Target, a NUDIX domain-containing protein from a Chloroflexia bacterium (possibly one domain of it): MSIRESARLIVINERDEIFLFKHEDTAPSDLANPGPRRYWVTPGGGVEPGETWEAAARRELWEETGIEGVPLGPWVWSREKDGVLFGEPVRSVERYYLVHVHGVAYSQANQLDYEREVYQQQRWWPQAEIAASEETFFPEDLASLLVPVLAGEIPAEPVALAR

Starting binder, a nanobody: QVQLQESGGGLVQPGGSLRLSCAASGSLSEYNMLGWYRQPPGKQREWVATIYGDGDTDYADSVKGRFAISRDNAKNTVYLQMNDLKPEDTAVYYCNARRRRSKSWGQGTQVTVSS

Modelled complex:
Amino acid sequence: MSIRESARLIVINERDEIFLFKHEDTAPSDLANPGPRRYWVTPGGGVEPGETWEAAARRELWEETGIEGVPLGPWVWSREKDGVLFGEPVRSVERYYLVHVHGVAYSQANQLDYEREVYQQQRWWPQAEIAASEETFFPEDLASLLVPVLAGEIPAEPVALAR
Amino acid sequence: QVQLQESGGGLVQPGGSLRLSCAASGSLSEYNMLGWYRQPPGKQREWVATIYGDGDTDYADSVKGRFAISRDNAKNTVYLQMNDLKPEDTAVYYCNARRRRSKSWGQGTQVTVSS
């Protein structure tokens, strides 16, 4: 079974909003168990060979959002699951790093030129709107997970996410 | 898009040192992440070190404490000082410059560590 490691970013602005991308899955990687077609997800991506988790997190933050000049915060959430990627068994391992930004004029103005086929929109979300929304968010229970983060509570150990 | 050219590779004995240079065809001021990667014989390219726009640095665990990345913006050059070289450091070393939506690679310079 192969392992796919991804570094993810919990990007919080001065208004206590989280930055998410809206993903549309037009080519499911697991045809037997396809996930939701449309969902909001944190920035992030694969750890490169030889890369530390923190270096991958810093690189993915900049590559996907264009956000510059901010320190990487702590690793606060972990997610591990077994699945299938194009017919092959895979174990996905994800680490979520907290990042606080201030004064960013919104990544939309700076950014994603276009043509990330999968990322159709980006938005800063208030936690309360995530909690009230009928849209799909990953990680699951994102609204609840954000409560201690927004209160400034950093766990002693990364929280293991159920799914 | 900036063009990058590495130099400074060669044959060196275990325990020795080399300094790699990466000269850019233009300004590196728009590039927020400058780095070095290497490709050992028969293996995929792997990350070695990054220097960020604010001067902070990160290193792969295998080279931490032995290698030092630096930049000279006036000369549009990135350096990799490699000390205490080991046979497993044998690789083609590539310079990399990243800015939003763009990255550039050099053509590589061979480093061989052998007695």

The target site spans Ala55, Arg58, Arg59 and Trp62 through Thr65 in helices, and Glu48 through Thr52, Gly66, Glu68, Gly69, Ala109 and Asn110 in loops. Numbering is sequential along each chain, with no antibody scheme. All structures here are modeled, and every binding effect is a prediction drawn from them. Each mutant is compared with its parent, the best design so far.

Q: The binder's Tyr52, in CDR2, rests against the target's Arg58. How does Tyr52Asn look for binding?

A: Poor; predicted binding deteriorates, and the starting design remains the parent. The mutant has no reliable bound pose. An aromatic ring offers an arginine a broad surface that the small, polar asparagine probably cannot replace.

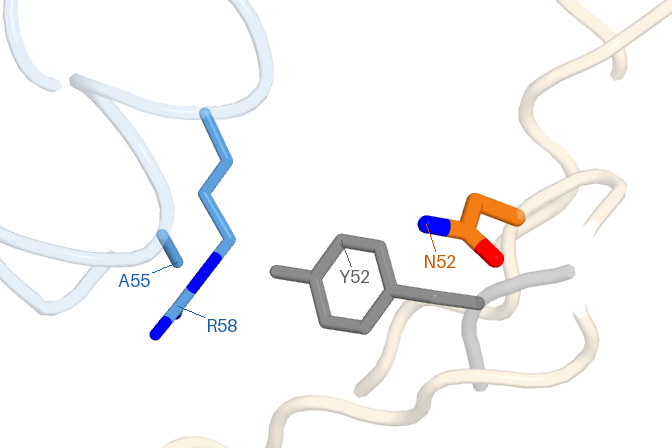
Tyr52Asn near target Ala55 and Arg58, with the old side chain gray, the new one orange and target residues blue. Only one of the repeated predictions is pictured each time, with dashes for its possible hydrogen bonds; some don't hold up in repeat predictions, and the text doesn't count them.

Q: The binder's Arg98, in CDR3, forms salt bridges with target Glu48 and Glu63 and lies against Trp62 and the like-charged Arg59. How does Arg98Gln fare against the parent?

A: It fares worse in the prediction and is dropped. Its placement on the target is uncertain. Glutamine can hydrogen-bond but is neutral, so losing the attraction to the glutamates probably outweighs any relief from Arg59.

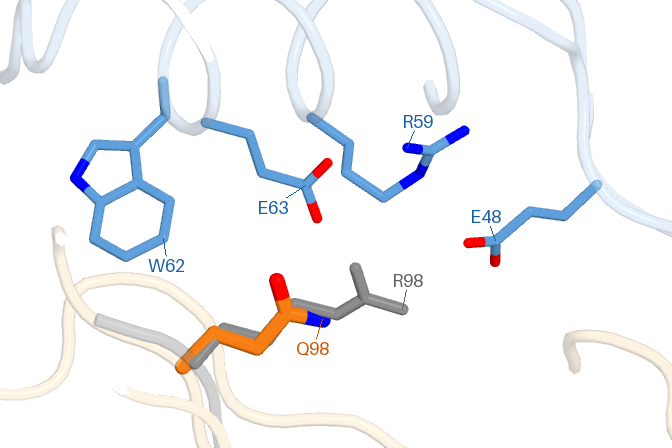
Arg98Gln laid onto the parent's pose, with target Glu48, Arg59, Trp62 and Glu63.

Q: Binder Tyr52 meets target Arg58, while binder Arg100, in CDR3, touches target Trp62 and Gly66 and hydrogen-bonds to Gln111. What is the expected affinity change for Tyr52Phe+Arg100Gly?

A: A decrease, so the parent stays. No dependable pose emerges. One substitution removes a hydroxyl and the other an entire side chain, and their effects cannot be separated here.

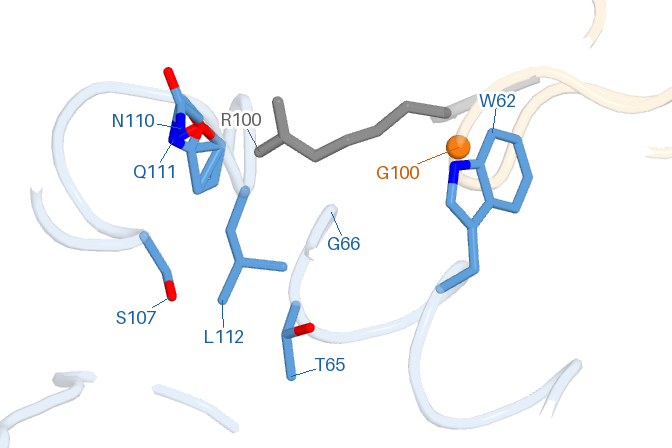
Arg100Gly laid onto the parent's pose, with target residues including Trp62, Gly66 and Gln111.

Q: Binder Arg98 pairs with target Glu48 and Glu63, beside Arg59 and Trp62. Is Arg98Lys worth making?

A: Not for binding; little change is expected, and arginine is retained. Lysine keeps the Glu63 salt bridge and the Trp62 contact and remains near Arg59, but loses Glu48. Set beside glutamine, this suggests that a long, positive side chain matters more than arginine's exact shape.

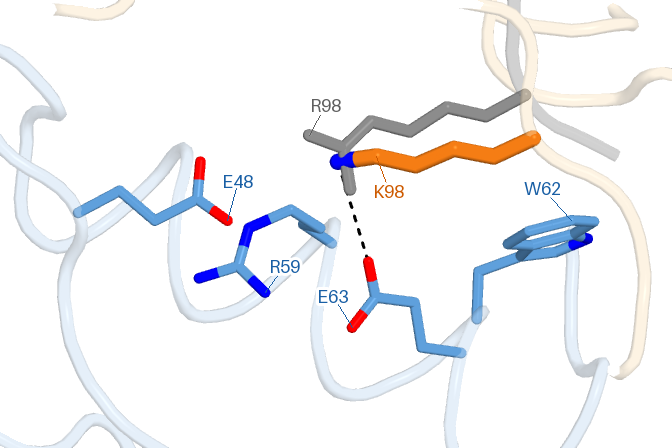
Arg98Lys with target Glu48, Arg59, Trp62 and Glu63.

Q: The binder's Met33, in CDR1, nestles against target Arg59 and Trp62. Is binding gained or reduced with Met33Leu?

A: Gained, according to the model, and this mutant becomes the parent. Leucine touches the same residues, so the contacts alone do not explain the gain. Its branched, less flexible side chain may fit more snugly against the tryptophan ring and the arginine's hydrocarbon stem.

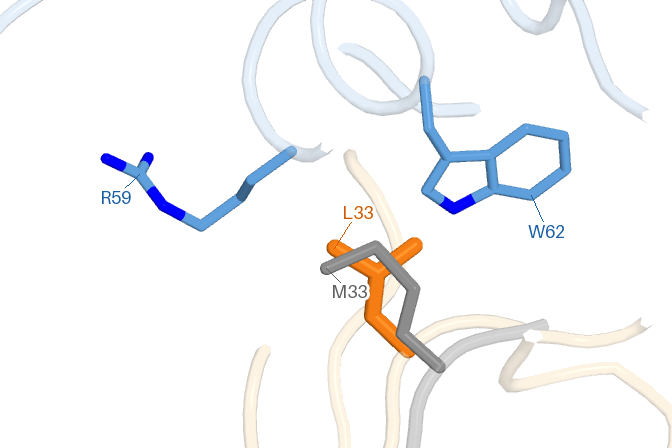
Met33Leu with target Arg59 and Trp62.

Q: In this parent, binder Arg100 lies against target Trp62, Glu63, Asn110 and Gln111, and hydrogen-bonds to the backbone of Glu63, Glu64, Ser107 and Asn110. What is the expected binding outcome of Arg100Asp?

A: Probably greatly diminished binding, so it is discarded. The model finds no convincing pose. Aspartate is short, cannot donate hydrogen bonds to backbone carbonyls, and brings negative charge toward an acidic patch, all of which probably count against it.

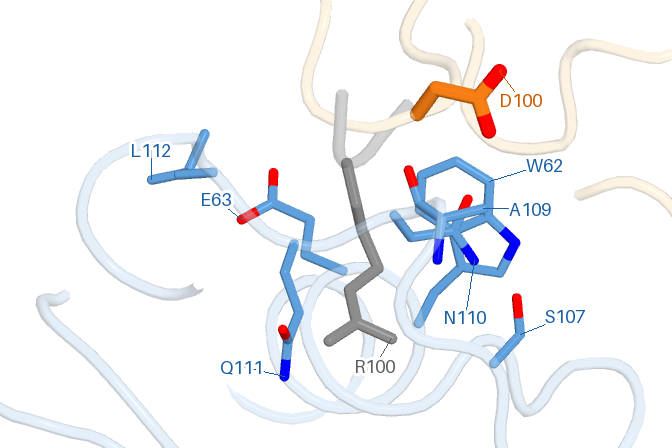
Arg100Asp with target residues including Trp62, Glu63, Ser107 and Asn110.

Q: Binder Arg98 bridges target Glu48 and Glu63 beside Arg59, and binder Arg101, also in CDR3, sits near the target's like-charged Arg116. How does Arg98Gln+Arg101Asn look for binding?

A: Very poor; predicted binding deteriorates sharply, and the parent stands. The bound arrangement is again uncertain. Any repulsion relieved at 101 fails to rescue the mutant. Arg98Gln is a likely contributor, given its earlier result alone, but the share due to Arg101Asn is unknown.

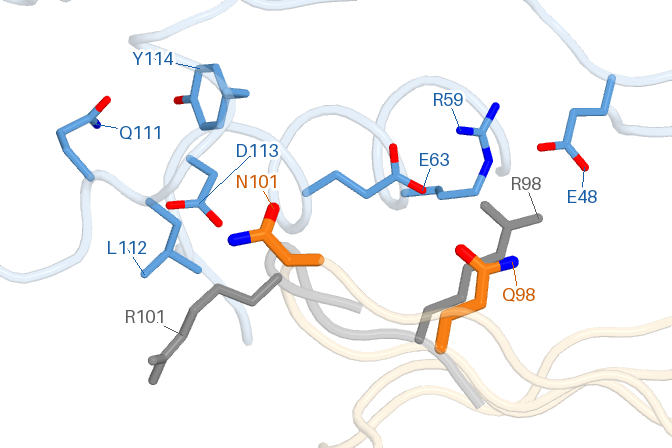
Arg98Gln+Arg101Asn with target residues including Glu48, Glu63, Leu112 and Asp113.

Q: The binder's Tyr59, in CDR2, only grazes target Thr52. How does Tyr59Ile fare against the parent?

A: About equally in the prediction, and it is not adopted. Isoleucine makes no lasting target contact, and binder Arg100 loses touch with target Trp62. Position 59 seems too peripheral for this swap to matter much.

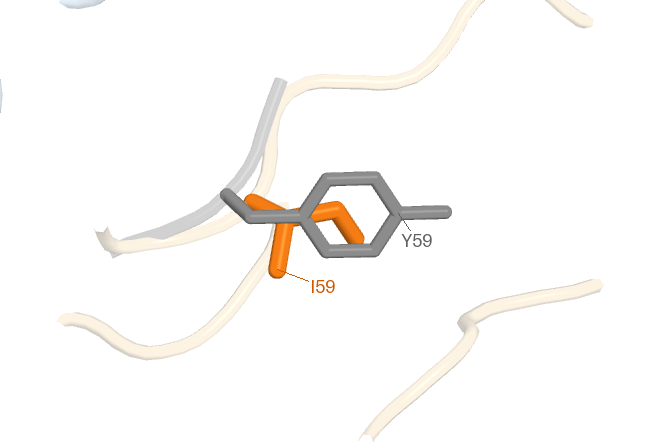
Tyr59Ile, with no target residue close enough to be drawn.

Q: Binder Arg100 reaches between target Trp62, Glu63, Asn110 and Gln111, hydrogen-bonding to the nearby backbone. What is the expected affinity change for Arg100Thr?

A: A decrease, so arginine stays. Threonine keeps only a contact with Glu63, and the backbone hydrogen bonds disappear. Since a neutral residue also falls short, avoiding negative charge seems insufficient; the position probably needs reach, positive charge or both.

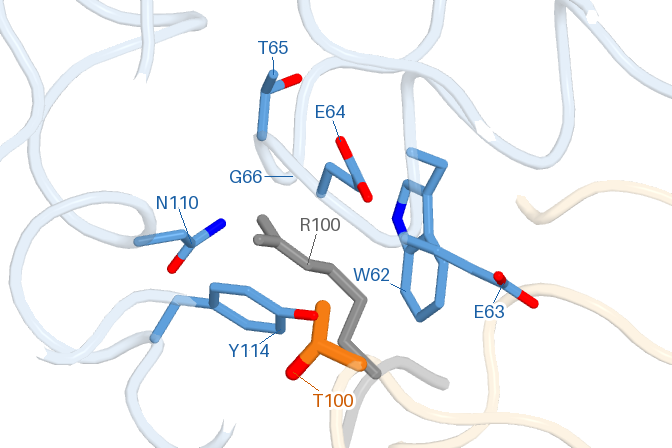
Arg100Thr with target residues including Trp62, Glu63, Glu64 and Asn110.

Q: In the binder's CDR3, Arg99 now just brushes target Trp62, and Ser102 has no consistent target contact. Is Arg99Lys+Ser102Gly worth making?

A: Probably, yes. A gain in binding is predicted, and both substitutions join Met33Leu in the new parent. Lysine still only brushes Trp62 and glycine makes no stable contact, leaving the gain unexplained by contacts. The loop may settle more easily, but neither substitution can be credited alone.

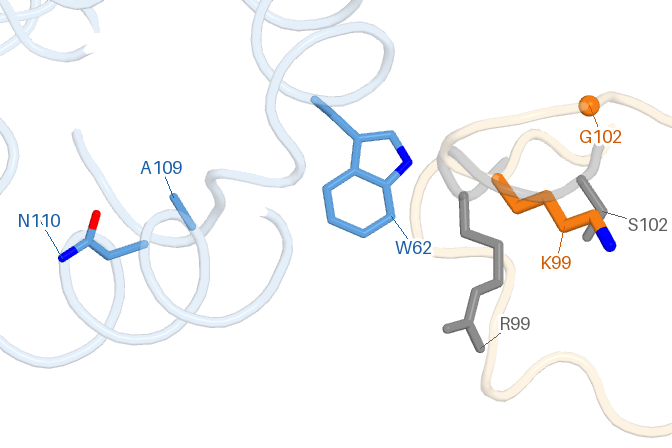
Arg99Lys+Ser102Gly with target Trp62, Ala109 and Asn110.

Q: In the current parent's model, binder Arg100 leans on target Thr65. Is binding gained or reduced with Arg100Ala?

A: Reduced, by prediction, and the parent is kept. Alanine makes only glancing contact with target Trp62, Glu63 and Arg116. Arginine's partners vary among the models, so its value may lie in being long and positive near this acidic patch more than in any particular bond.

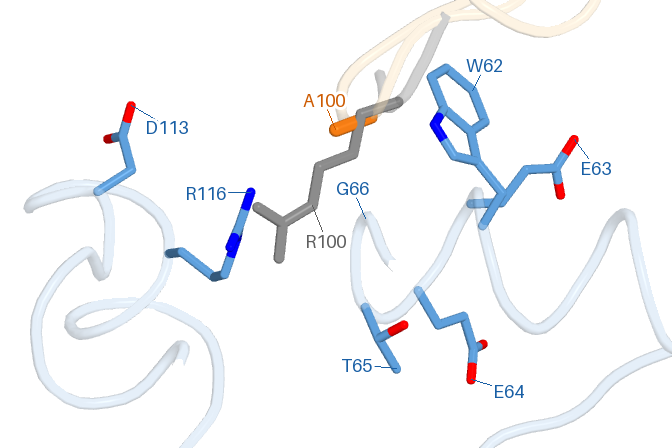
Arg100Ala with target residues including Trp62, Glu63, Thr65 and Arg116.

Q: Binder Tyr52 still lies alongside target Arg58. What is the expected binding outcome of Tyr52Ala?

A: Probably much weaker binding, so tyrosine remains. No trustworthy pose is found. Alanine and asparagine both point to a need for the large ring. Whether the hydroxyl also matters is unresolved, since phenylalanine appears only together with Arg100Gly.

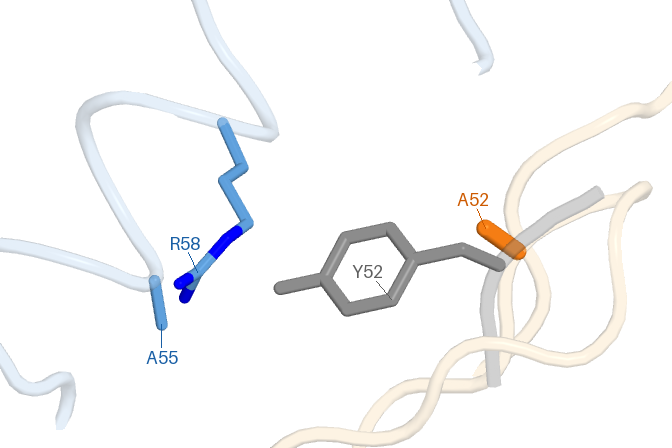
Tyr52Ala with target Ala55 and Arg58.

Q: The binder's Asp54, in CDR2, has no persistent contact with the target. How does Asp54Ser look for binding?

A: Promising: predicted binding improves, and this mutant becomes the parent. The backbone of Ser54 hydrogen-bonds to target Glu68. Binder Tyr52 gains contact with target Trp62 and a hydrogen bond to the backbone of Arg59, while binder Asp58 gains contact with target Ala55. In exchange, binder Asp56 loses its salt bridge to target Arg58, and binder Arg98 no longer presses against target Arg59. Removing a negative charge near Glu68 plausibly lets CDR2 settle closer.

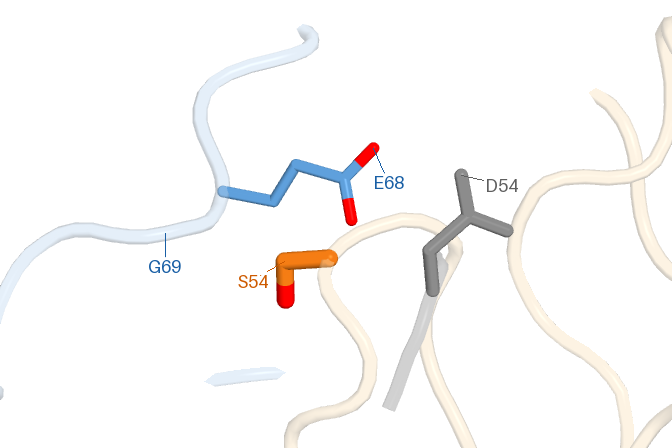
Asp54Ser with target Glu68 and Gly69.

Q: Binder Arg98 retains its salt bridges to target Glu48 and Glu63 and its contact with Trp62, close to Arg59. How does Arg98Pro fare against the parent?

A: It fares worse in the model and is set aside. Proline holds no steady contact with the target. Binder Tyr37 also loses its hydrogen bond to target Glu48, and binder Arg100 leaves target Gly66. As with glutamine, the missing charge is a likely cause, and proline's rigid backbone may also disturb CDR3.

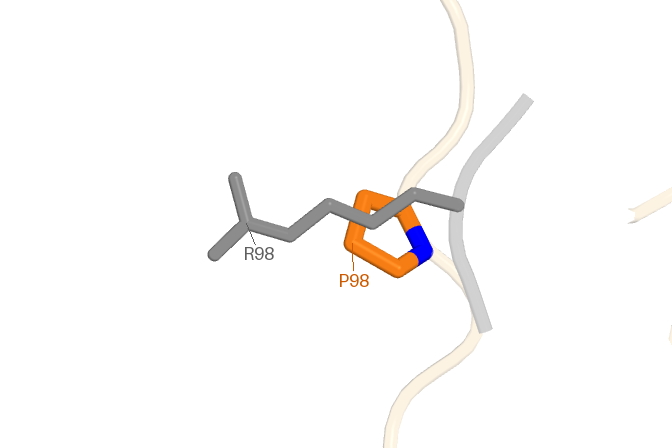
Arg98Pro with the old binder laid onto the new pose and no target residue close enough to be drawn.

Q: Binder Arg101 has no regular target partner in this parent. What is the expected affinity change for Arg101Gly?

A: None to speak of, so the parent is unchanged. Glycine only skims target Leu112 and Asp113. Unlike the arginines at 98 and 100, this one appears dispensable, suggesting that positive charge in CDR3 helps only where it is well placed.

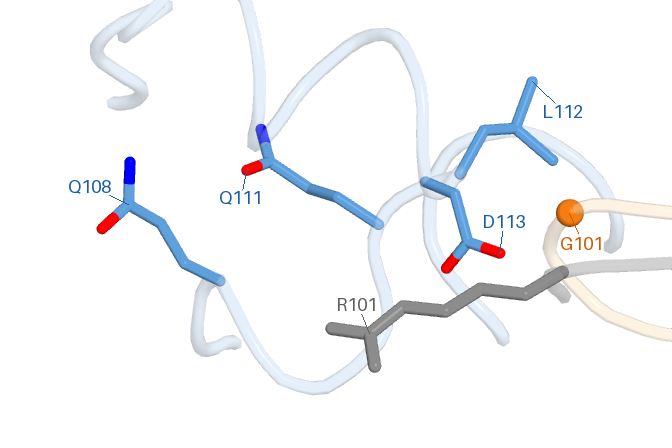
Arg101Gly with target Gln108, Gln111, Leu112 and Asp113.

Q: The binder's Asp58, in CDR2, touches target Ala55 and forms a salt bridge with target Arg58. Is Asp58Glu worth making?

A: Probably not; binding is predicted to fall steeply, and aspartate stays. Glutamate keeps both contacts, and binder Asp56 even regains its salt bridge to target Arg58. However, binder Tyr52 loses target Trp62, and the backbone of binder Ser54 loses its bond to target Glu68. The extra methylene may push CDR2 out of its closer fit, a cost that another salt bridge does not appear to repay.

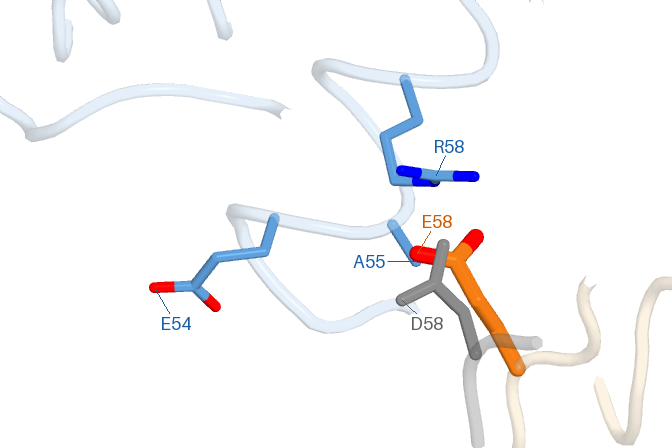
Asp58Glu with target Glu54, Ala55 and Arg58.

Q: The binder's Glu30, in CDR1, makes no sustained target contact. Is binding gained or reduced with Glu30Ser?

A: Neither; predicted binding is about the same, and the substitution is not carried forward. Serine also stays clear of the target, although binder Ser54 picks up a hydrogen bond to target Glu68. Removing an acid seems to matter little this far from the target.

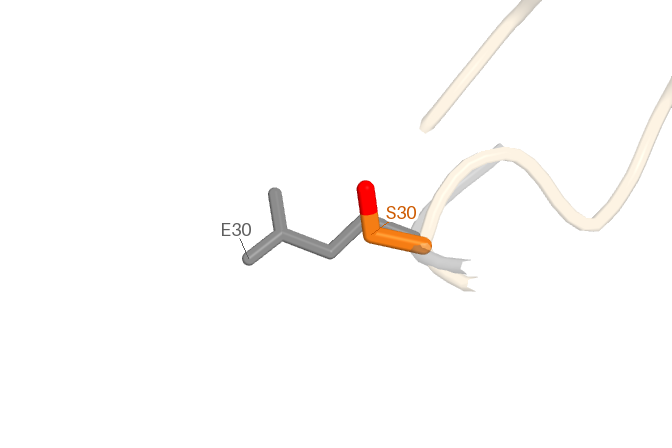
Glu30Ser with the old binder laid onto the new pose and no target residue close enough to be drawn.

The best design overall carries Met33Leu+Asp54Ser+Arg99Lys+Ser102Gly. It is predicted to bind far better than the starting nanobody, with a confidently modeled interface.

Final binder: QVQLQESGGGLVQPGGSLRLSCAASGSLSEYNLLGWYRQPPGKQREWVATIYGSGDTDYADSVKGRFAISRDNAKNTVYLQMNDLKPEDTAVYYCNARKRRGKSWGQGTQVTVSS

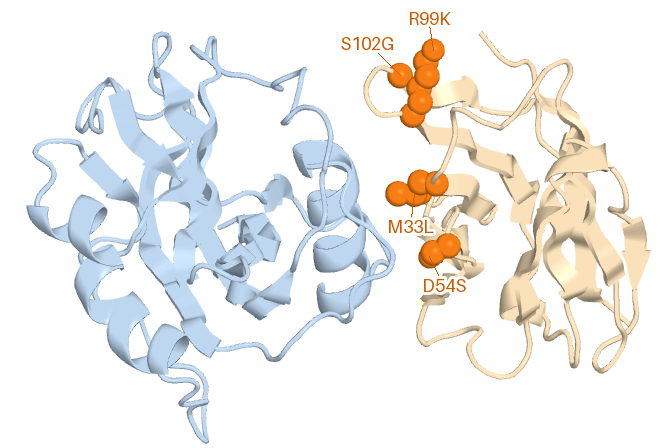
The whole final complex, with the target pale blue, the binder pale orange and side chains that differ from the start shown as orange spheres.

The predictions favor a binder that surrounds the target's Trp62 and matches the charges around it. In CDR1, they prefer leucine to methionine at 33, against target Arg59 and Trp62. In CDR3, they favor a long, positive side chain at 98, facing target Glu48 and Glu63, and arginine at 100, beside target Trp62, Thr65 and Gly66. Lys99 and Gly102 are supported only as a pair.

In CDR2, the predictions favor tyrosine at 52, against target Arg58 and Trp62, and the short aspartate at 58, paired with target Arg58. A small, neutral serine at 54 suits a loop in which the backbones of binder Gly53 and Ser54 hydrogen-bond to target Glu68.

Other modeled contacts are untested by substitution. Binder Asn32 meets target Trp62 and Glu68. In the framework, Tyr37 hydrogen-bonds to target Glu48, Gln44 and Glu46 flank target Pro49, and Trp47 bonds backbone to backbone with Pro49 while covering target Gly50, Glu51 and Ala55.

The predictions disfavor losing the ring at binder position 52, keeping aspartate at 54, lengthening the acid at 58, removing the charge at 98, and placing a short or acidic residue at 100. The single substitutions tried at 30, 59 and 101 make little predicted difference.